Antibody Fv variants against a Streptomyces phosphopantetheine-binding protein

The target is a phosphopantetheine-binding protein from Streptomyces, or possibly one domain of it. The site is a mostly helical surface where hydrophobic side chains lie beside a cluster of arginines. All structures and binding effects described here are model predictions, and experiments might show otherwise.

Target sequence: MNTEAPRSADEIRAAVAALISPEPEDIPDHANLVLLGLTSLDLMRLSGRWRRGGIPVKFESLVADPTIEGWVRHVAAVTADS

Starting Fv: VH: QVQLQESGPGLVKPSETLSLTCTVSGFSINDDVWHWVRQAPGKGLEWLGVISDFGFTAYNTPFTSRLTISVDTSKNQFSLKLSSVTAADTAVYYCARDQLRALDHWGQGTLVTVSS VL: EIVLTQSPDFQSVTPKEKVTITCRASQSVSKNLHWYQQKPDQSPKLLIKHASTLESGIPSRFSGSGSGTDFTLTINSLEAEDAATYYCQQSYSDQSTFGQGTKLEIK

Here is the predicted structure of the unmutated complex.
Amino acid sequence: MNTEAPRSADEIRAAVAALISPEPEDIPDHANLVLLGLTSLDLMRLSGRWRRGGIPVKFESLVADPTIEGWVRHVAAVTADS
Amino acid sequence: QVQLQESGPGLVKPSETLSLTCTVSGFSINDDVWHWVRQAPGKGLEWLGVISDFGFTAYNTPFTSRLTISVDTSKNQFSLKLSSVTAADTAVYYCARDQLRALDHWGQGTLVTVSS
Amino acid sequence: EIVLTQSPDFQSVTPKEKVTITCRASQSVSKNLHWYQQKPDQSPKLLIKHASTLESGIPSRFSGSGSGTDFTLTINSLEAEDAATYYCQQSYSDQSTFGQGTKLEIK
Repeated sequence: MNTEAPRSADEIRAAVAALISPEPEDIPDHANLVLLGLTSLDLMRLSGRWRRGGIPVKFESLVADPTIEGWVRHVAAVTADS
Repeated sequence: QVQLQESGPGLVKPSETLSLTCTVSGFSINDDVWHWVRQAPGKGLEWLGVISDFGFTAYNTPFTSRLTISVDTSKNQFSLKLSSVTAADTAVYYCARDQLRALDHWGQGTLVTVSS
Repeated sequence: EIVLTQSPDFQSVTPKEKVTITCRASQSVSKNLHWYQQKPDQSPKLLIKHASTLESGIPSRFSGSGSGTDFTLTINSLEAEDAATYYCQQSYSDQSTFGQGTKLEIK
């Protein structure tokens, strides 16, 4: 379930790397993930998987700031409210 | 456990529309991505298309004029319609779940025969 | 269209041997290459995802490698139940494709 509902930058990076690159270490925290190859369908895949895993991410927030660091902040914000 | 089951008529006449439904059980169809794949007898696997629960679709290019994939979240189902069928469309049709671009769960498959 | 070409098309194999199946893509698919096993009259089963990640429940004698255009599925010490047809699949784009398949039979 931790892979379905990541809470750390490294876990988010691993999920993204499974979709667009061979190694998580190759994804800088500030890089635009869409420019690195995430598709609209990938954003739907990730947001759905993470909501089902208990992290109530908002799709529009993932789209608005598609970076590892932005997503870490969003995950932290939505889990802190619970 | 996620289970997928294809259903629909096993025999379709040439020039008519092949219509299949995949029923998902043990899991909600919401927040996931779903595929149709077929396999003609004795042949390999052929990807047909994909749909998300929000209705985003992509189709294999030769099928774009004949293929429609749709989702009904209230019934936990997604469906395939292939118009203007010929004998070349005789195949086992599979539905499958997408997890991070890989197809991790497959239905049992249903044979559709196109014959006069 | 990204074409995946598997080699060999068919192989007769002896139990306990190491078996190697290759998949070559007509253009780079990065690591978005997956391997499936299909036994007669059964649905395909996911073995390896993203070139090298073993799917849960799959025996460790199966492994995958490669990136870009050249990929390999290895069965390290074949067992009789491994007689099946094996398919590679790319999902690099939303226009997915499968290889033509490799059939393994027990000698």

Numbering runs sequentially along each chain, without an antibody scheme. Binder residues are labelled heavy or light, and all others belong to the target. Each variant is made from, and compared with, the current lead, initially the starting Fv.

(1) Heavy Asp98Gln, in CDR-H3, weakens predicted binding. The aspartate lies against target Arg45 and forms a salt bridge with it, whereas the neutral glutamine only grazes Leu41. The Fv shifts, bringing other residues to Arg45 but breaking the CDR-H1 salt bridges to Arg51 and Arg52. The original charge pair thus appears to hold the binder in register.

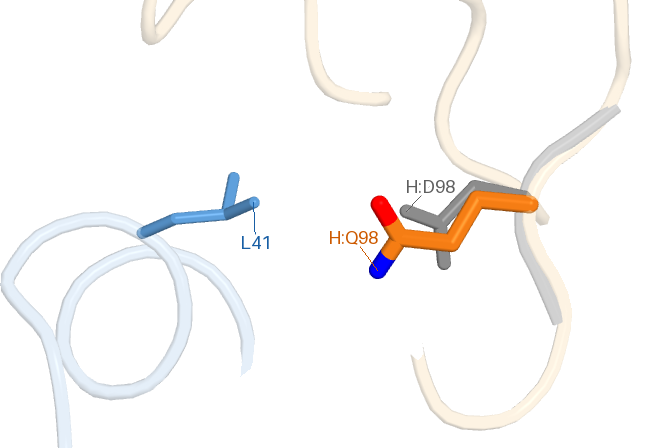
Heavy Asp98Gln near target Leu41, with the old binder laid onto the new pose, the old side chain in gray, the new one in orange and the target in blue. Here and below, any dashes link polar atoms that lie close in one sampled model; some don't hold up in repeat predictions, and the text doesn't count them.

(2) Heavy Val50Leu, in CDR-H2, scores below the current lead. Valine rests against target Leu41, while the leucine variant cannot be placed reliably on the target. The longer side chain may not fit.

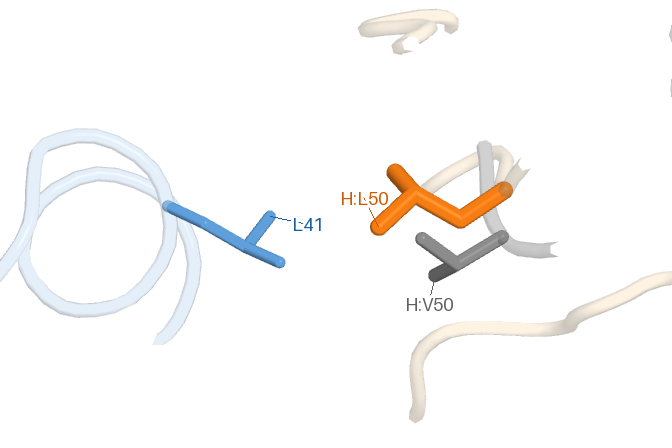
Heavy Val50Leu beside target Leu41.

(3) Light Ser30Leu, in CDR-L1, leaves predicted affinity about the same and is not kept. Serine skims target Ile20 and Ser21, and leucine skims only Ile20, so the added hydrophobic surface seems to find little to cover. Heavy Phe54 also loses contact with Met44.

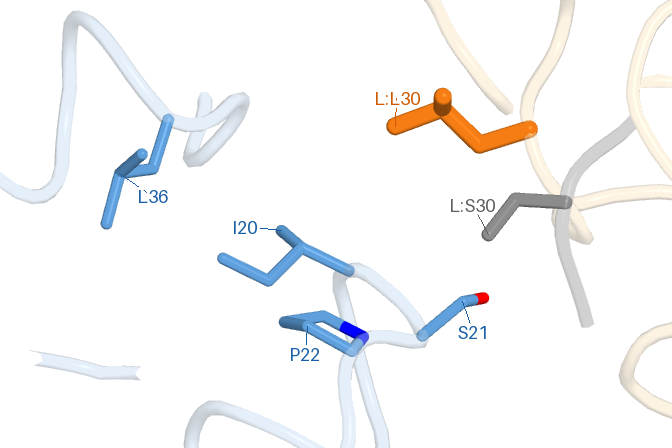
Light Ser30Leu with target Ile20, Ser21, Pro22 and Leu36.

(4) With heavy Val50Phe, predicted affinity falls sharply. Replacing the valine that meets target Leu41 again leaves no dependable model of the complex, which suggests that a rigid ring is hard to accommodate here.

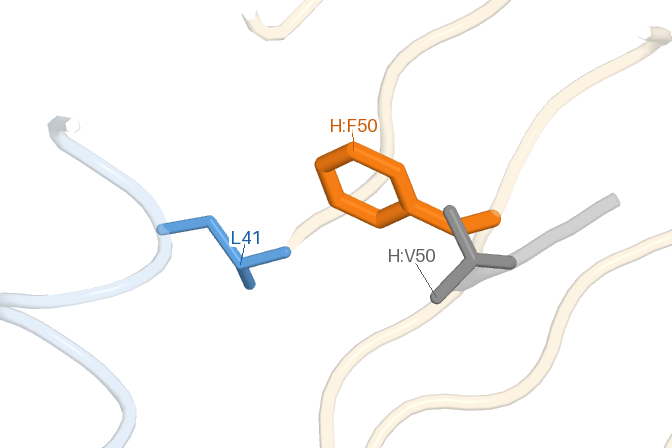
Heavy Val50Phe beside target Leu41.

(5) Heavy Asp31Ser, in CDR-H1, strengthens predicted binding and becomes the current lead. Serine gives up a salt bridge to target Arg51, keeps the Gly48 contact and a backbone hydrogen bond to Arg52, and adds another hydrogen bond to Arg52. Elsewhere, heavy Val33 meets Arg45 and light Asp94 reaches Thr39 and Leu41. Together these contacts apparently outweigh the lost charge pair.

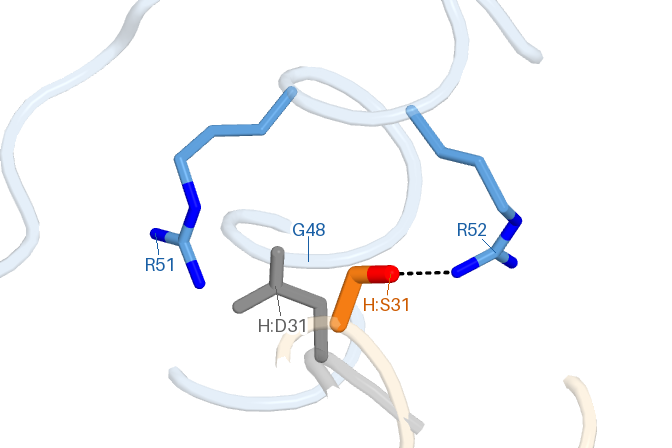
Heavy Asp31Ser with target Gly48, Arg51 and Arg52.

(6) Heavy Ser31Asp/heavy Ser52Ala/light Asp94Thr, spanning CDR-H1, CDR-H2 and CDR-L3, is less likely to bind, by the model. The Fv adopts a different pose. Heavy residue 31 leaves target Gly48 and Arg52, heavy residue 52 moves from Met44 to Val34 and Leu35, and light residue 94 moves from Thr39 and Leu41 to Leu35. One substitution reverses the preceding gain, but the three effects cannot be separated.

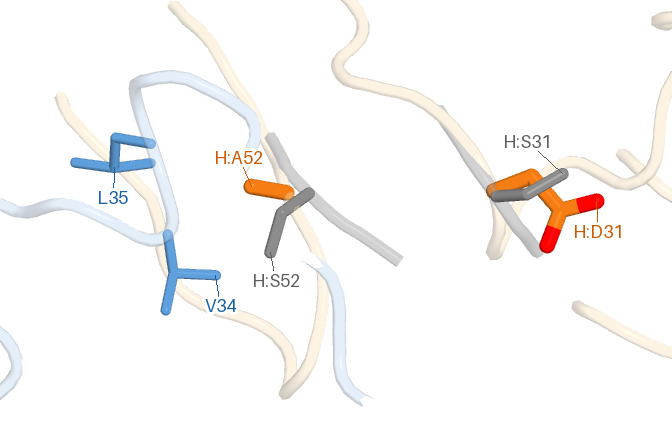
Heavy Ser31Asp/Ser52Ala with target Val34 and Leu35, the old binder laid onto the new pose.

(7) Predicted affinity falls with heavy Phe27Tyr/Ser52Ile/Asp53Glu, in CDR-H1 and CDR-H2. Isoleucine extends the serine's Met44 contact to target Leu41 and Arg45, but tyrosine loses the phenylalanine's packing against Arg52, and glutamate loses the aspartate's salt bridge to Arg51. Heavy Ser31 and heavy Asp32 also lose bonds to Arg52. A looser hold on these arginines is a plausible cause.

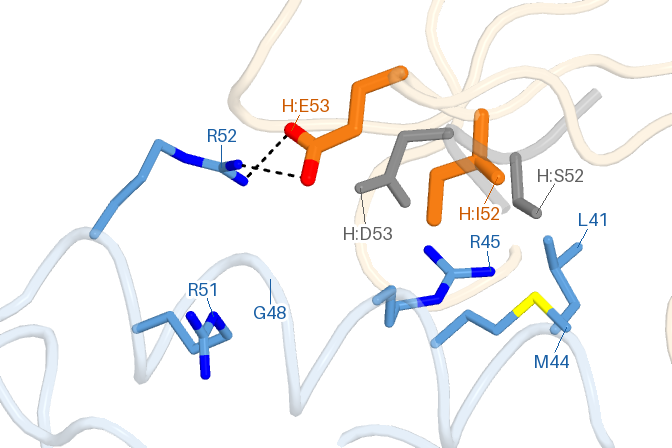
Heavy Ser52Ile/Asp53Glu with target Leu41, Met44, Arg45, Gly48, Arg51 and Arg52.

(8) Heavy Gln99Asp, in CDR-H3, scores above the current lead and replaces it. The glutamine's hydrogen bonds to target Arg49 and Arg52 give way to a salt bridge with Arg49. Either the negative charge or the shorter side chain could suit this basic patch.

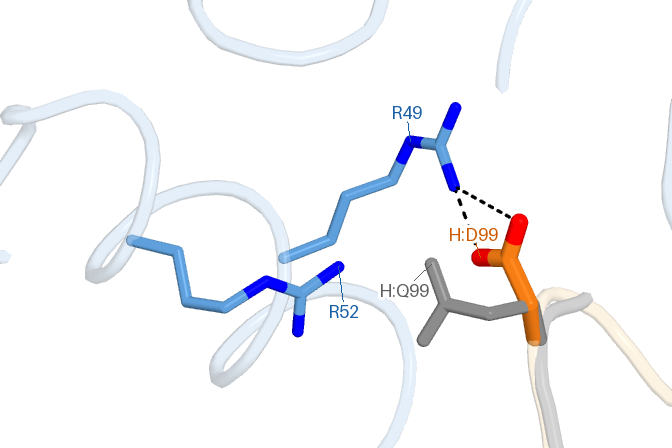
Heavy Gln99Asp with target Arg49 and Arg52.

(9) Heavy Asp99Asn scores level with the current lead, so aspartate stays. A hydrogen bond to target Arg49 replaces the salt bridge, while heavy Phe54 gains contact with Arg51 and heavy Arg101 bonds to the Leu19 backbone. Since a neutral residue of similar size does as well, length may matter more than charge here.

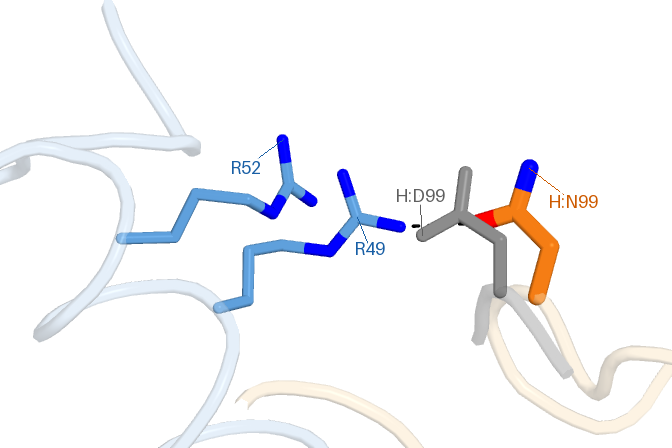
Heavy Asp99Asn with target Arg49 and Arg52.

(10) Predicted binding is essentially unchanged by heavy Leu100Tyr, in CDR-H3, and leucine is retained. Both side chains lie against target Leu19 and Arg49, and the ring also reaches Ala18. Heavy Arg101 gains a hydrogen bond to the Leu19 backbone as light His50 loses one to the Ala18 backbone, perhaps an even exchange.

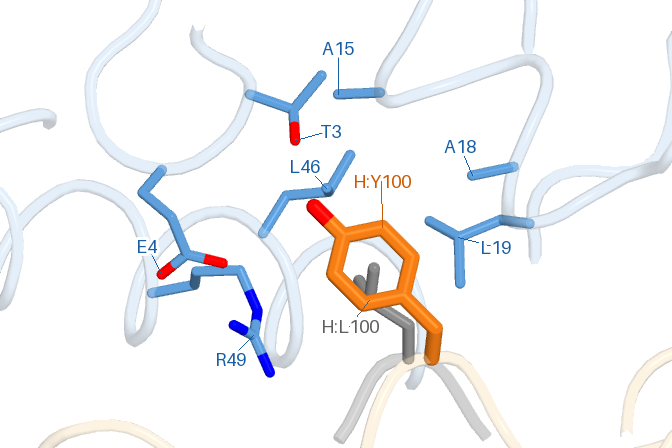
Heavy Leu100Tyr among target residues including Ala15, Ala18, Leu19, Leu46 and Arg49.

(11) Heavy Ser52Ile alone makes predicted binding much weaker. Isoleucine still touches target Met44, but heavy Val50 and light Asp94 lose Leu41, and heavy Asp53 loses its salt bridge to Arg51. The branched side chain probably crowds the surrounding interface.

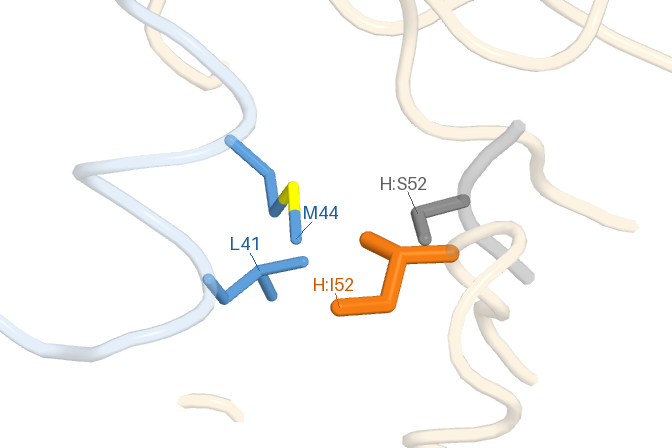
Heavy Ser52Ile with target Leu41 and Met44.

(12) Light Lys31Arg, in CDR-L1, makes no clear difference to predicted affinity and is not carried forward. The contact moves from target Ser21 to Pro22, suggesting that this loop accepts either long, basic side chain.

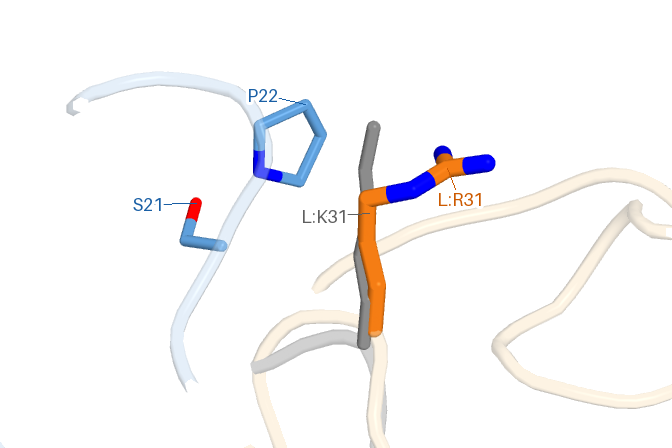
Light Lys31Arg with target Ser21 and Pro22.

(13) Heavy Arg101Tyr, in CDR-H3, is far less likely to bind, by the model. Arginine lies along target Leu19 and Arg45 and forms a salt bridge with Asp42, despite the nearby positive charge of Arg45. With tyrosine, no credible binding arrangement emerges. Loss of the pairing with Asp42 is a likely reason, although shape changes too.

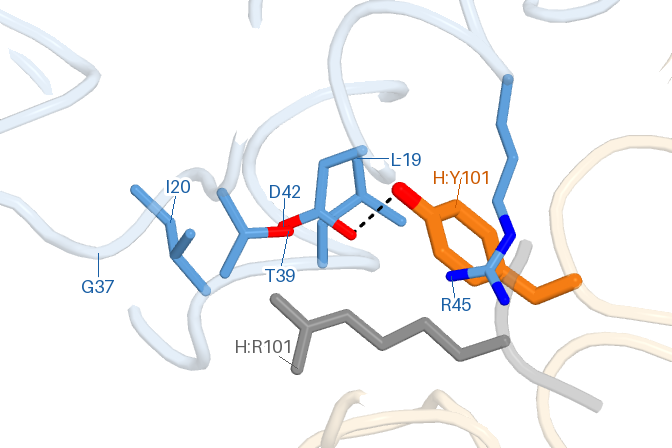
Heavy Arg101Tyr with target Leu19, Ile20, Gly37, Thr39, Asp42 and Arg45.

(14) Heavy Val50Tyr lowers predicted affinity. Tyrosine keeps contact with target Leu41, and heavy Asp99 gains a salt bridge to Arg52. However, heavy Ser52, heavy Asp53 and heavy Phe56 lose Met44, Arg51 and Leu41, respectively. As with leucine and phenylalanine, added bulk seems poorly tolerated, though the penalty does not simply follow size.

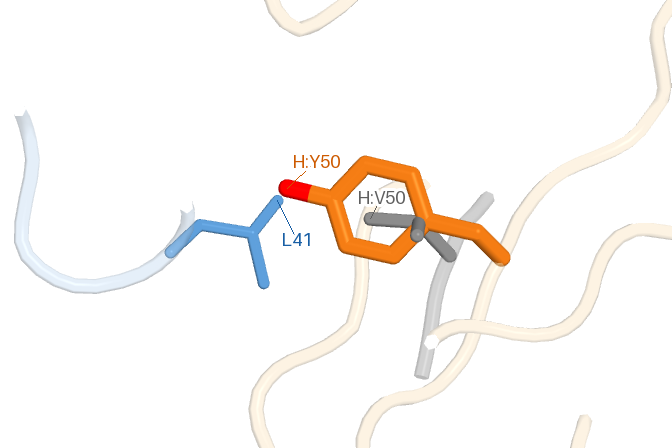
Heavy Val50Tyr beside target Leu41.

(15) Heavy Ser52Asp scores far below the current lead. Serine sits against target Met44, whereas aspartate only brushes Met44 and Leu41. Heavy Asp53 loses Arg51 and light Asp94 loses Leu41. A carboxylate is probably costly beside these hydrophobic residues and next to another acid.

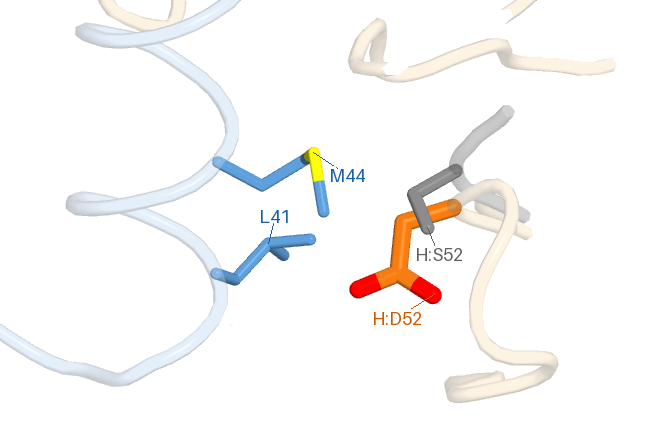
Heavy Ser52Asp with target Leu41 and Met44.

(16) Predicted binding is weaker with light Asp94Trp. Aspartate rests against target Leu41, but tryptophan makes no lasting contact with the target. Although more hydrophobic, the large ring may be unable to occupy the same space.

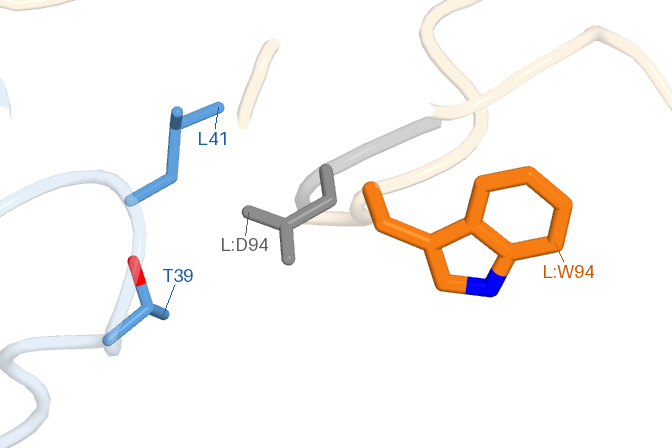
Light Asp94Trp with target Thr39 and Leu41.

(17) With heavy Ser52Ala/heavy Asp53Met/light Asn32Gln, predicted affinity rises greatly, and the variant becomes the current lead. Alanine keeps the contact with target Met44, and methionine trades the Arg51 salt bridge for hydrophobic packing against Met44 and Phe59. In CDR-L1, the longer glutamine keeps the hydrogen bond to the Leu19 backbone and adds others to Ser21 and the Ala18 backbone. Arg52 gains contacts from heavy Asp32, heavy Arg97 and heavy Asp99. Meanwhile, heavy Val50 loses Leu41, heavy Phe54 loses Met44, and light His50 loses its hydrogen bond to Ala18. Both the packing and the new bonds may contribute, but no variant isolates any of the three substitutions.

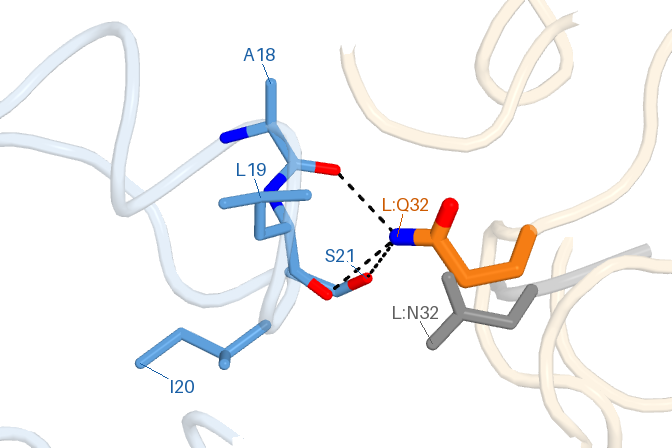
Light Asn32Gln with target Ala18, Leu19, Ile20 and Ser21.

Variant 17 is the best design overall, with much stronger predicted binding than the starting Fv and a confidently modelled interface. It carries heavy Asp31Ser/Ser52Ala/Asp53Met/Gln99Asp and light Asn32Gln.

Final Fv: VH: QVQLQESGPGLVKPSETLSLTCTVSGFSINSDVWHWVRQAPGKGLEWLGVIAMFGFTAYNTPFTSRLTISVDTSKNQFSLKLSSVTAADTAVYYCARDDLRALDHWGQGTLVTVSS VL: EIVLTQSPDFQSVTPKEKVTITCRASQSVSKQLHWYQQKPDQSPKLLIKHASTLESGIPSRFSGSGSGTDFTLTINSLEAEDAATYYCQQSYSDQSTFGQGTKLEIK

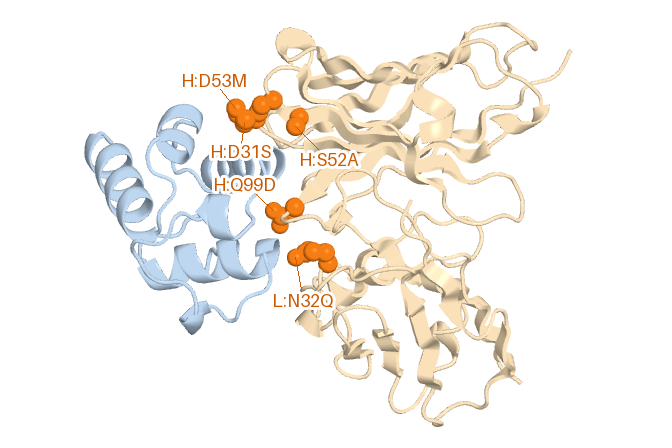
The whole final complex, with the target in pale blue, the binder in pale orange and side chains that differ from the start as orange spheres.

Against the charged part of this target, the predictions favor heavy Asp98 facing Arg45, heavy Arg101 facing Asp42, and a short polar residue, aspartate or asparagine, at heavy 99 facing Arg49. Heavy Phe27 and heavy Asp32 hold Arg52 in the model. Not every arginine needs an acidic partner, since serine scores above aspartate at heavy 31 and the best design has no salt bridge to Arg51.

Over target Leu41, Met44 and Phe59, the predictions favor a hydrophobic surface formed by heavy Val33, Ala52, Met53, Phe54 and Phe56, with light Gln32 supplying hydrogen bonds around target Ala18 to Ser21. The alanine, methionine and glutamine are supported only as a set. Heavy 100, light 30 and light 31 tolerate the replacements tried, without benefit. The predictions disfavor residues larger than valine at heavy 50, branched or acidic residues at heavy 52, tryptophan at light 94, and the neutral replacements tried at heavy 98 and heavy 101.